The target was the TFIIS N-terminal domain of a putative transcription elongation factor S-II from Caenorhabditis elegans: EETQSLCKQVDDICNNGMESVEQCNKLLDQLSKIPMSIEIIQKTNIGIKVNMMRKKVTDDAVAKRAKNIIKDWKNVVDGK

The starting design was an 88-residue minibinder: SNKFRGWTKGQLRRGIRETKQEIKATIPRNKRTMKRLKGQLRAAKKAGDKKATRATQAIIRFYRYISKSHLEDMFRDLRLMKALLAAH

Folding the sequences together gives this model.
Amino acid sequence: EETQSLCKQVDDICNNGMESVEQCNKLLDQLSKIPMSIEIIQKTNIGIKVNMMRKKVTDDAVAKRAKNIIKDWKNVVDGK
Amino acid sequence: SNKFRGWTKGQLRRGIRETKQEIKATIPRNKRTMKRLKGQLRAAKKAGDKKATRATQAIIRFYRYISKSHLEDMFRDLRLMKALLAAH
Repeated sequence: EETQSLCKQVDDICNNGMESVEQCNKLLDQLSKIPMSIEIIQKTNIGIKVNMMRKKVTDDAVAKRAKNIIKDWKNVVDGK
Repeated sequence: SNKFRGWTKGQLRRGIRETKQEIKATIPRNKRTMKRLKGQLRAAKKAGDKKATRATQAIIRFYRYISKSHLEDMFRDLRLMKALLAAH
């Protein structure tokens, strides 16, 4: 349910086309605290949504943070 | 983008080498993971396990998208570093 709330926040950022570096960083802070598992990836599409967000944000530091989080999730699937 | 602006020739050469090495390792790793996931999907379908089937399909959708995006990023970085090195 908290993951679904985060998905909604990601959608809001992507749909508005506006980004606040502070809002994105708060969201990324919350995402990095989730003990991400295969089950969460399966249920929420959060990984796809976060990757869509990182492609739309203009701030390089935010985009890099999101990219690193997604890379960690990819490593989980790779079994590393 | 200006991700590598200000890098020296040595830093650019090292970055190019490292990125090429990462791509070379990533392509077969992505293929191995996808092969494993597809095997898991076939097994779930044969067992009639609908929950496992849906779960594995969702992982495959995520992985196909993210693995492609990861390679695209690395190829883009490679192009940027090569362009800067050529301009040096």

The site combined a hydrophobic patch, including target Ile41, Trp73 and Val77, with a basic stretch carrying Arg54, Lys67, Lys71 and Lys74. The binder's second helix laid Ile59, Phe62, Tyr63, Tyr65 and Ile66 across this surface, while its first helix reached target Lys74, Val77, Asp78 and Lys80. Every structure and binding outcome here was computed, and none was measured.

The first trial, Tyr65→Trp, left predicted binding about as before. In the second helix, the tyrosine had rested on target Ile48 and Asn51 and hydrogen-bonded to the latter. Tryptophan extended the packing to target Met52 and Lys55 but gave up that bond, so gains and losses may have cancelled. The starting design remained the baseline.

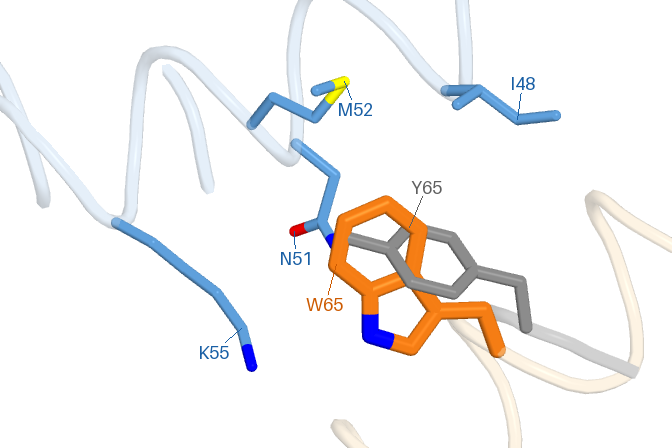
Tyr65→Trp is shown with the old side chain in gray, the new one in orange, and target Ile48, Asn51, Met52 and Lys55 in blue. Throughout, dashed lines are the polar contacts of just the one model drawn; the description keeps to bonds found in a majority of the models.

When the binder took on Arg29→Asp + Asn30→His + Ile59→Lys, its modelled engagement was impaired. Asp29 formed a salt bridge with target Lys80, but His30 lost the hydrogen bond to target Lys74, and Lys59 put a charged side chain against target Ile38. The binder shifted, and its Thr33 let go of target Val77 and Asp78. No single mutation could be blamed, and all were dropped.

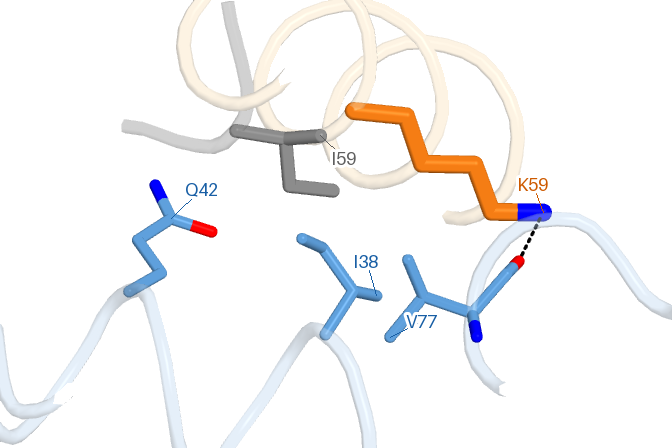
Ile59→Lys is shown with target Ile38, Gln42 and Val77.

The Glu22→Tyr + Ala55→Thr variant was predicted to bind about the same and was not kept. Binder position 22, in the first helix, only grazed target Lys71 with either side chain. Threonine sat against target Gln42 as alanine had, suggesting room for a little more bulk.

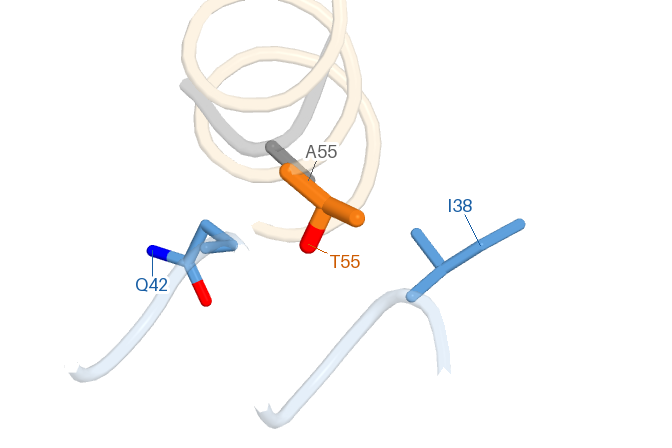
Ala55→Thr is shown with target Ile38 and Gln42.

Computed binding after Leu37→Val was essentially unchanged, and the baseline stood. This first-helix residue only brushed target Val77 before and after, so shortening it probably sacrificed little.

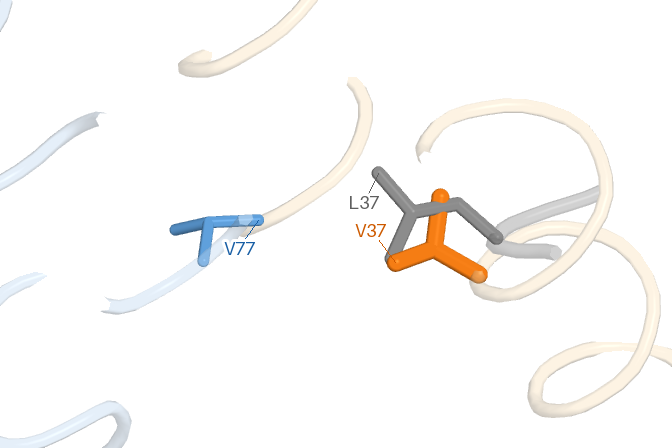
Leu37→Val is shown with target Val77.

Predicted binding by the Tyr65→Ile variant surpassed that of the baseline, which it replaced. Isoleucine stayed on target Ile48 and gave up contact with Asn51, while binder Ser69 switched a hydrogen bond from target Arg54 to Lys55. Since tryptophan had brought no gain, a compact aliphatic group may have suited target Ile48 better than an aromatic ring did.

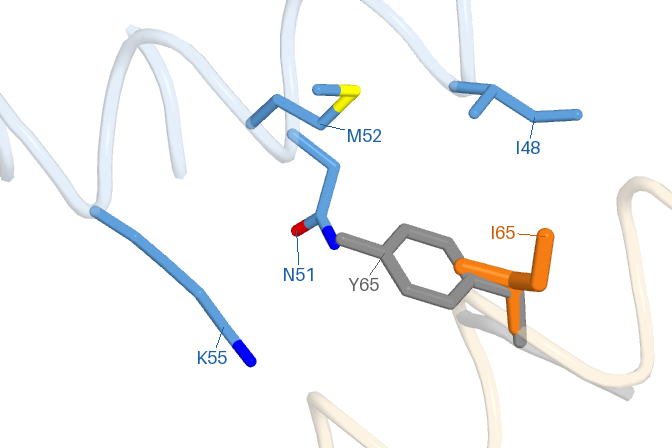
Tyr65→Ile is shown with target Ile48, Asn51, Met52 and Lys55.

After Gln21→Ala + Arg29→Gln, the binder was expected to bind as before. Its position 21 had no lasting contact either way. Gln29 still leaned on target Asp78 and now lay against Lys80 without arginine's like charge, but any relief did not show in the outcome. Neither mutation was retained.

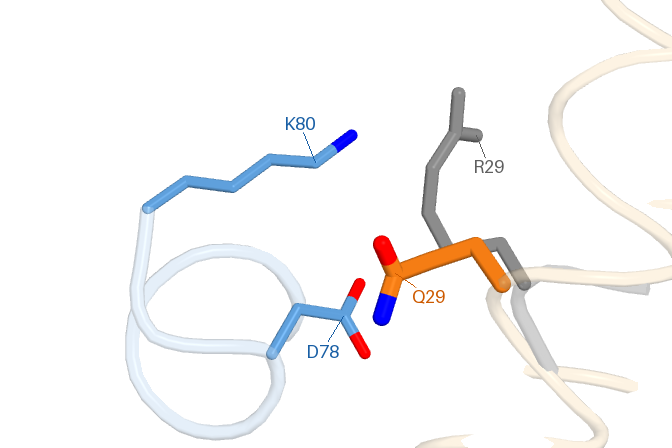
Arg29→Gln is shown with target Asp78 and Lys80.

With Thr8→Ser, modelled engagement was preserved and the baseline stayed. Neither side chain at this binder loop position held a contact with the target, so removing a methyl group presumably mattered little.

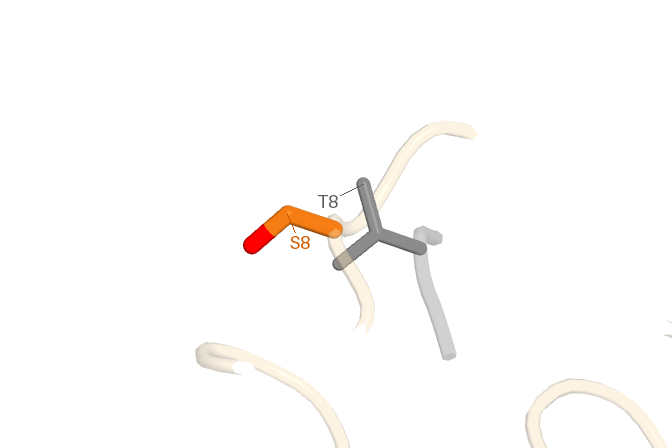
Thr8→Ser is shown with no target residue near enough to draw.

The Lys3→Glu + His70→Glu variant was predicted to bind better and became the baseline. The loop mutation removed a positive charge near target Lys67, although Glu3 found no steady partner. In the second helix, His70 had scarcely reached target Lys74, whereas Glu70 lay against it and formed a salt bridge. Both mutations plausibly suited the basic stretch, but the trial did not separate them.

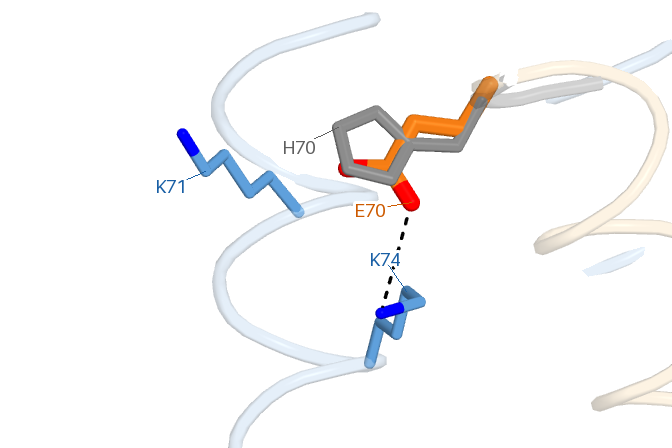
His70→Glu is shown with target Lys71 and Lys74.

Computed binding after Arg29→Gln + Lys50→Arg + Ile59→Val was about the same, so the set was not adopted. Gln29 hydrogen-bonded to target Asp78 and removed a like charge near Lys74 and Lys80, while binder position 50 stayed out of the interface. Valine kept target Gln42 and Val77 but no longer reached Ile38 or Ile41. Better electrostatics may have offset thinner packing.

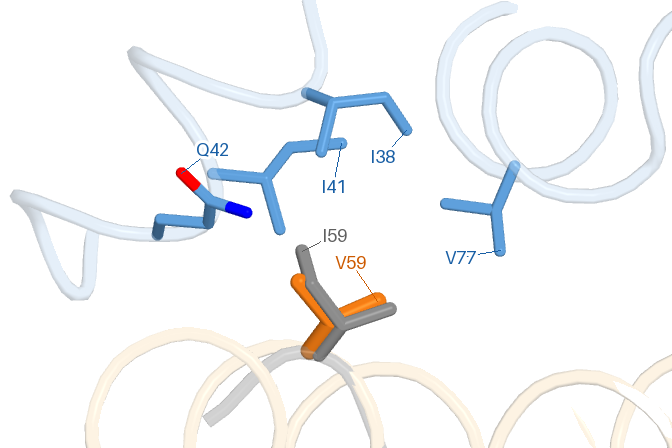
Ile59→Val is shown with target Ile38, Ile41, Gln42 and Val77.

Predicted binding by the Glu22→Asp + Thr33→Leu + Ser67→Asp variant trailed that of the baseline, and it was discarded. The shorter Asp22 lost a salt bridge to target Lys71. Leu33, lacking threonine's hydroxyl, lost the hydrogen bond to target Asp78 and also came off Val77. Asp67 gained a salt bridge to target Lys74, but the first-helix losses apparently outweighed it.

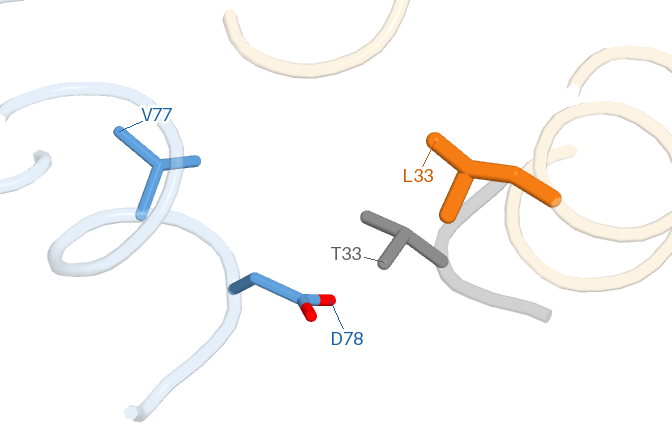
Thr33→Leu is shown with target Val77 and Asp78.

After Leu37→Ile, the binder was expected to bind slightly tighter, and the mutation was carried forward. Leucine had rested on target Val77 in this baseline, whereas isoleucine only skimmed it, and nothing was gained elsewhere. The contacts did not explain the small improvement.

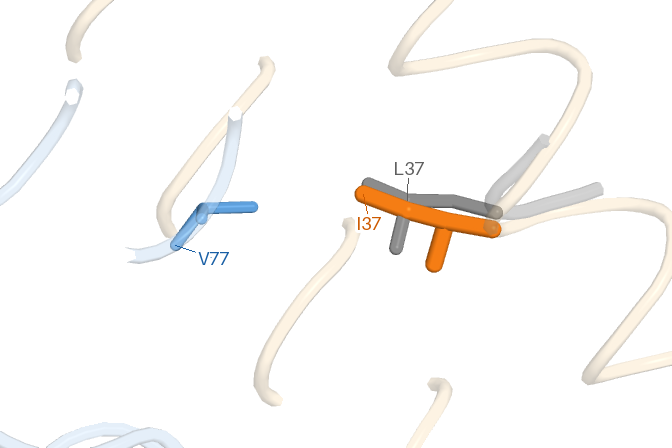
Leu37→Ile is shown with target Val77.

When the binder took on Ile66→Asn, its modelled engagement was preserved. Isoleucine had lain against target Asn51, Ile70 and Lys74, and the polar asparagine kept only Ile70. Binder Phe62 picked up contact with target Lys74, which may have compensated at this central part of the interface. The baseline kept isoleucine.

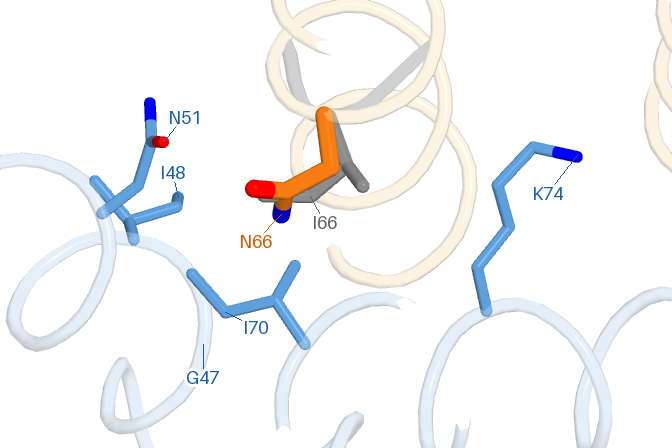
Ile66→Asn is shown with target Gly47, Ile48, Asn51, Ile70 and Lys74.

The Glu3→Lys + Glu70→Arg variant was predicted to bind worse and was set aside. Lys3 returned a positive charge to the vicinity of target Lys67. Arg70 lay along target Lys71 and Lys74, but brought a like charge where there had been a salt bridge. This supported the inference that the basic stretch preferred acidic partners, though the two positions had again changed together.

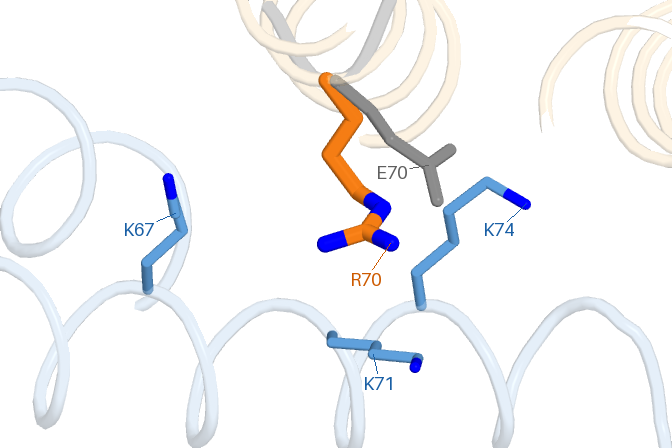
Glu70→Arg is shown with target Lys67, Lys71 and Lys74.

Computed binding after Arg29→Gln + Ala55→Gly + Ile59→Val was slightly stronger, and all three entered the baseline. Gln29 stayed on target Asp78 without placing a positive charge near Lys80. Gly55 largely withdrew from target Gln42, while Val59 kept that neighbour and traded target Ile38 and Ile41 for Val77. Reduced repulsion may have helped, but Gln29 had appeared in two neutral trials, once with Val59, so the source of the gain was uncertain.

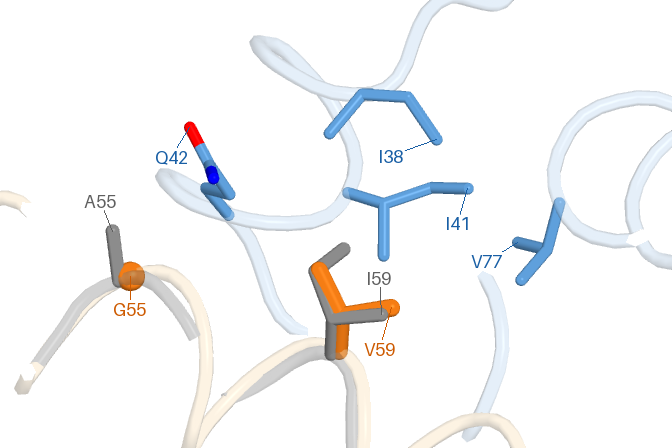
Ile59→Val and Ala55→Gly are shown with target Ile38, Ile41, Gln42 and Val77.

Predicted binding by the Gly55→Ala variant resembled that of the baseline. Restoring the methyl group recovered packing against target Gln42, while binder Val59 came off target Val77. Glycine stayed, although this reversal suggested that it was not essential to the preceding gain.

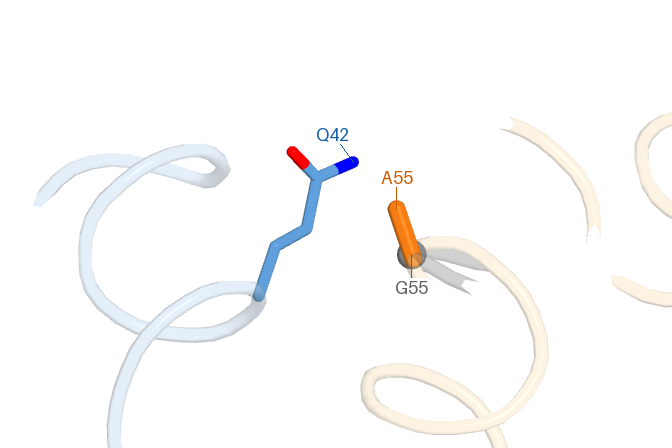
Gly55→Ala is shown with target Gln42.

After Ala43→Glu, the binder was expected to bind as before, and alanine was retained. This first-helix position made no stable target contact with either residue, suggesting that added negative charge did little without a partner nearby.

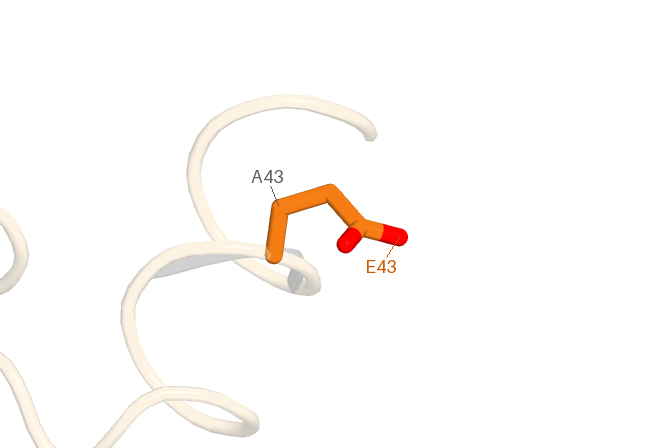
Ala43→Glu is shown with no target residue close enough to draw.

With Lys46→Ala, modelled engagement was likewise preserved. This residue also lay on the first helix outside the interface, so there was probably little repulsion to relieve by removing its charge. The baseline did not change.

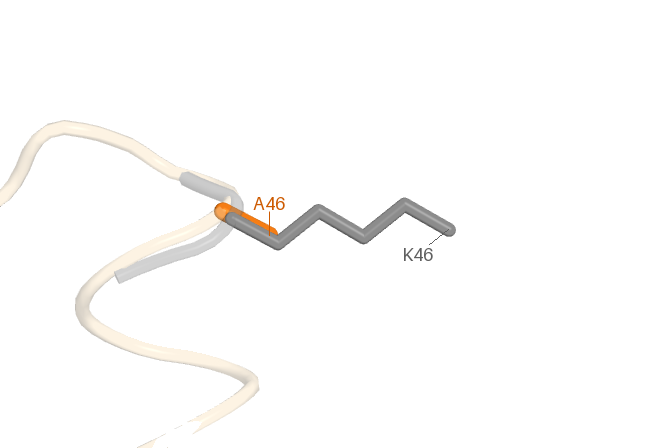
Lys46→Ala is shown with no target residue within drawing range.

The Phe62→Gln variant was predicted to bind worse and was not kept. The ring had nestled against target Ile41, Gly47, Trp73 and Val77. Glutamine hydrogen-bonded to the backbone of target Ile41, Thr44 and Gly47 and touched Asn45, Ile48 and Trp73. Those bonds apparently could not repay the lost aromatic packing and the cost of taking an amide out of water.

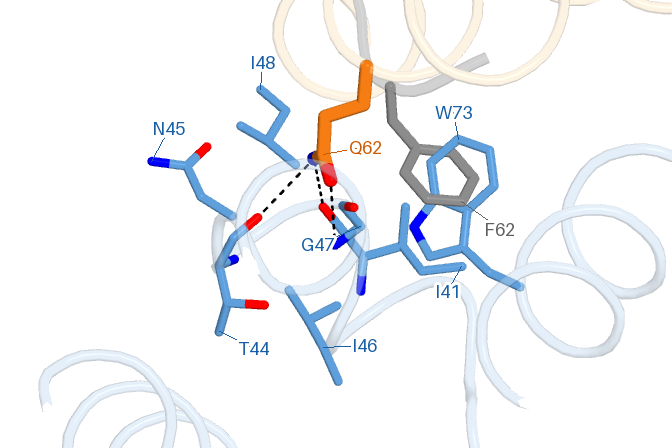
Phe62→Gln is shown with target Ile41, Thr44, Asn45, Gly47, Ile48 and Trp73.

The best design carried Lys3→Glu + Arg29→Gln + Leu37→Ile + Ala55→Gly + Ile59→Val + Tyr65→Ile + His70→Glu. It was predicted to bind far better than the start, and its interface was modelled with confidence.

Its sequence was: SNEFRGWTKGQLRRGIRETKQEIKATIPQNKRTMKRIKGQLRAAKKAGDKKATRGTQAVIRFYRIISKSELEDMFRDLRLMKALLAAH

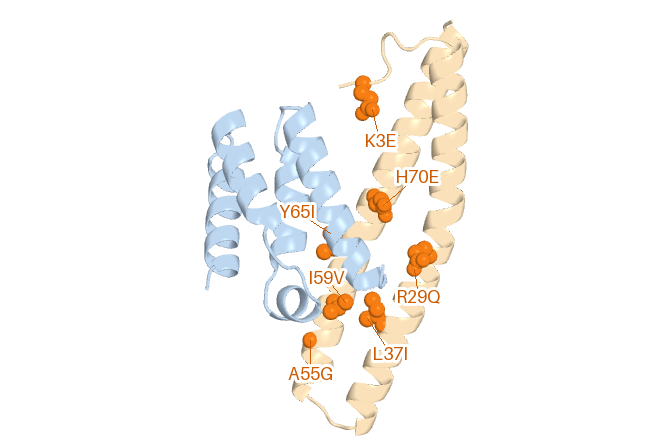
The final complex is shown with the target in pale blue, the binder in pale orange, and the side chains that differ from the start as orange spheres.

The predictions favored a second helix with a hydrophobic centre: an aromatic Phe62 against target Ile41, Trp73 and Val77, a compact Ile65 on target Ile48, and isoleucine or valine at binder position 59. Toward the basic stretch they favored acidic residues, with Glu70 pairing with target Lys71 and Lys74 and no positive charge at binder position 3. Binder Tyr63 hydrogen-bonded to target Lys74 and Asp78, and binder Asp73 paired with target Arg54, though neither was varied. On the first helix, the better designs kept the small polar Asn30 and Thr33, bonded to target Lys74 and Asp78 respectively. Binder positions 55 and 66 tolerated the substitutions tried, and mutations away from the interface changed little.

The clearest change to avoid was replacing the ring of binder Phe62 with a polar amide. On the weaker evidence of combined mutations, the predictions also disfavored positive charges facing the basic stretch, lysine at binder position 59, and giving up the hydrogen bonds made by binder Asn30 and Thr33.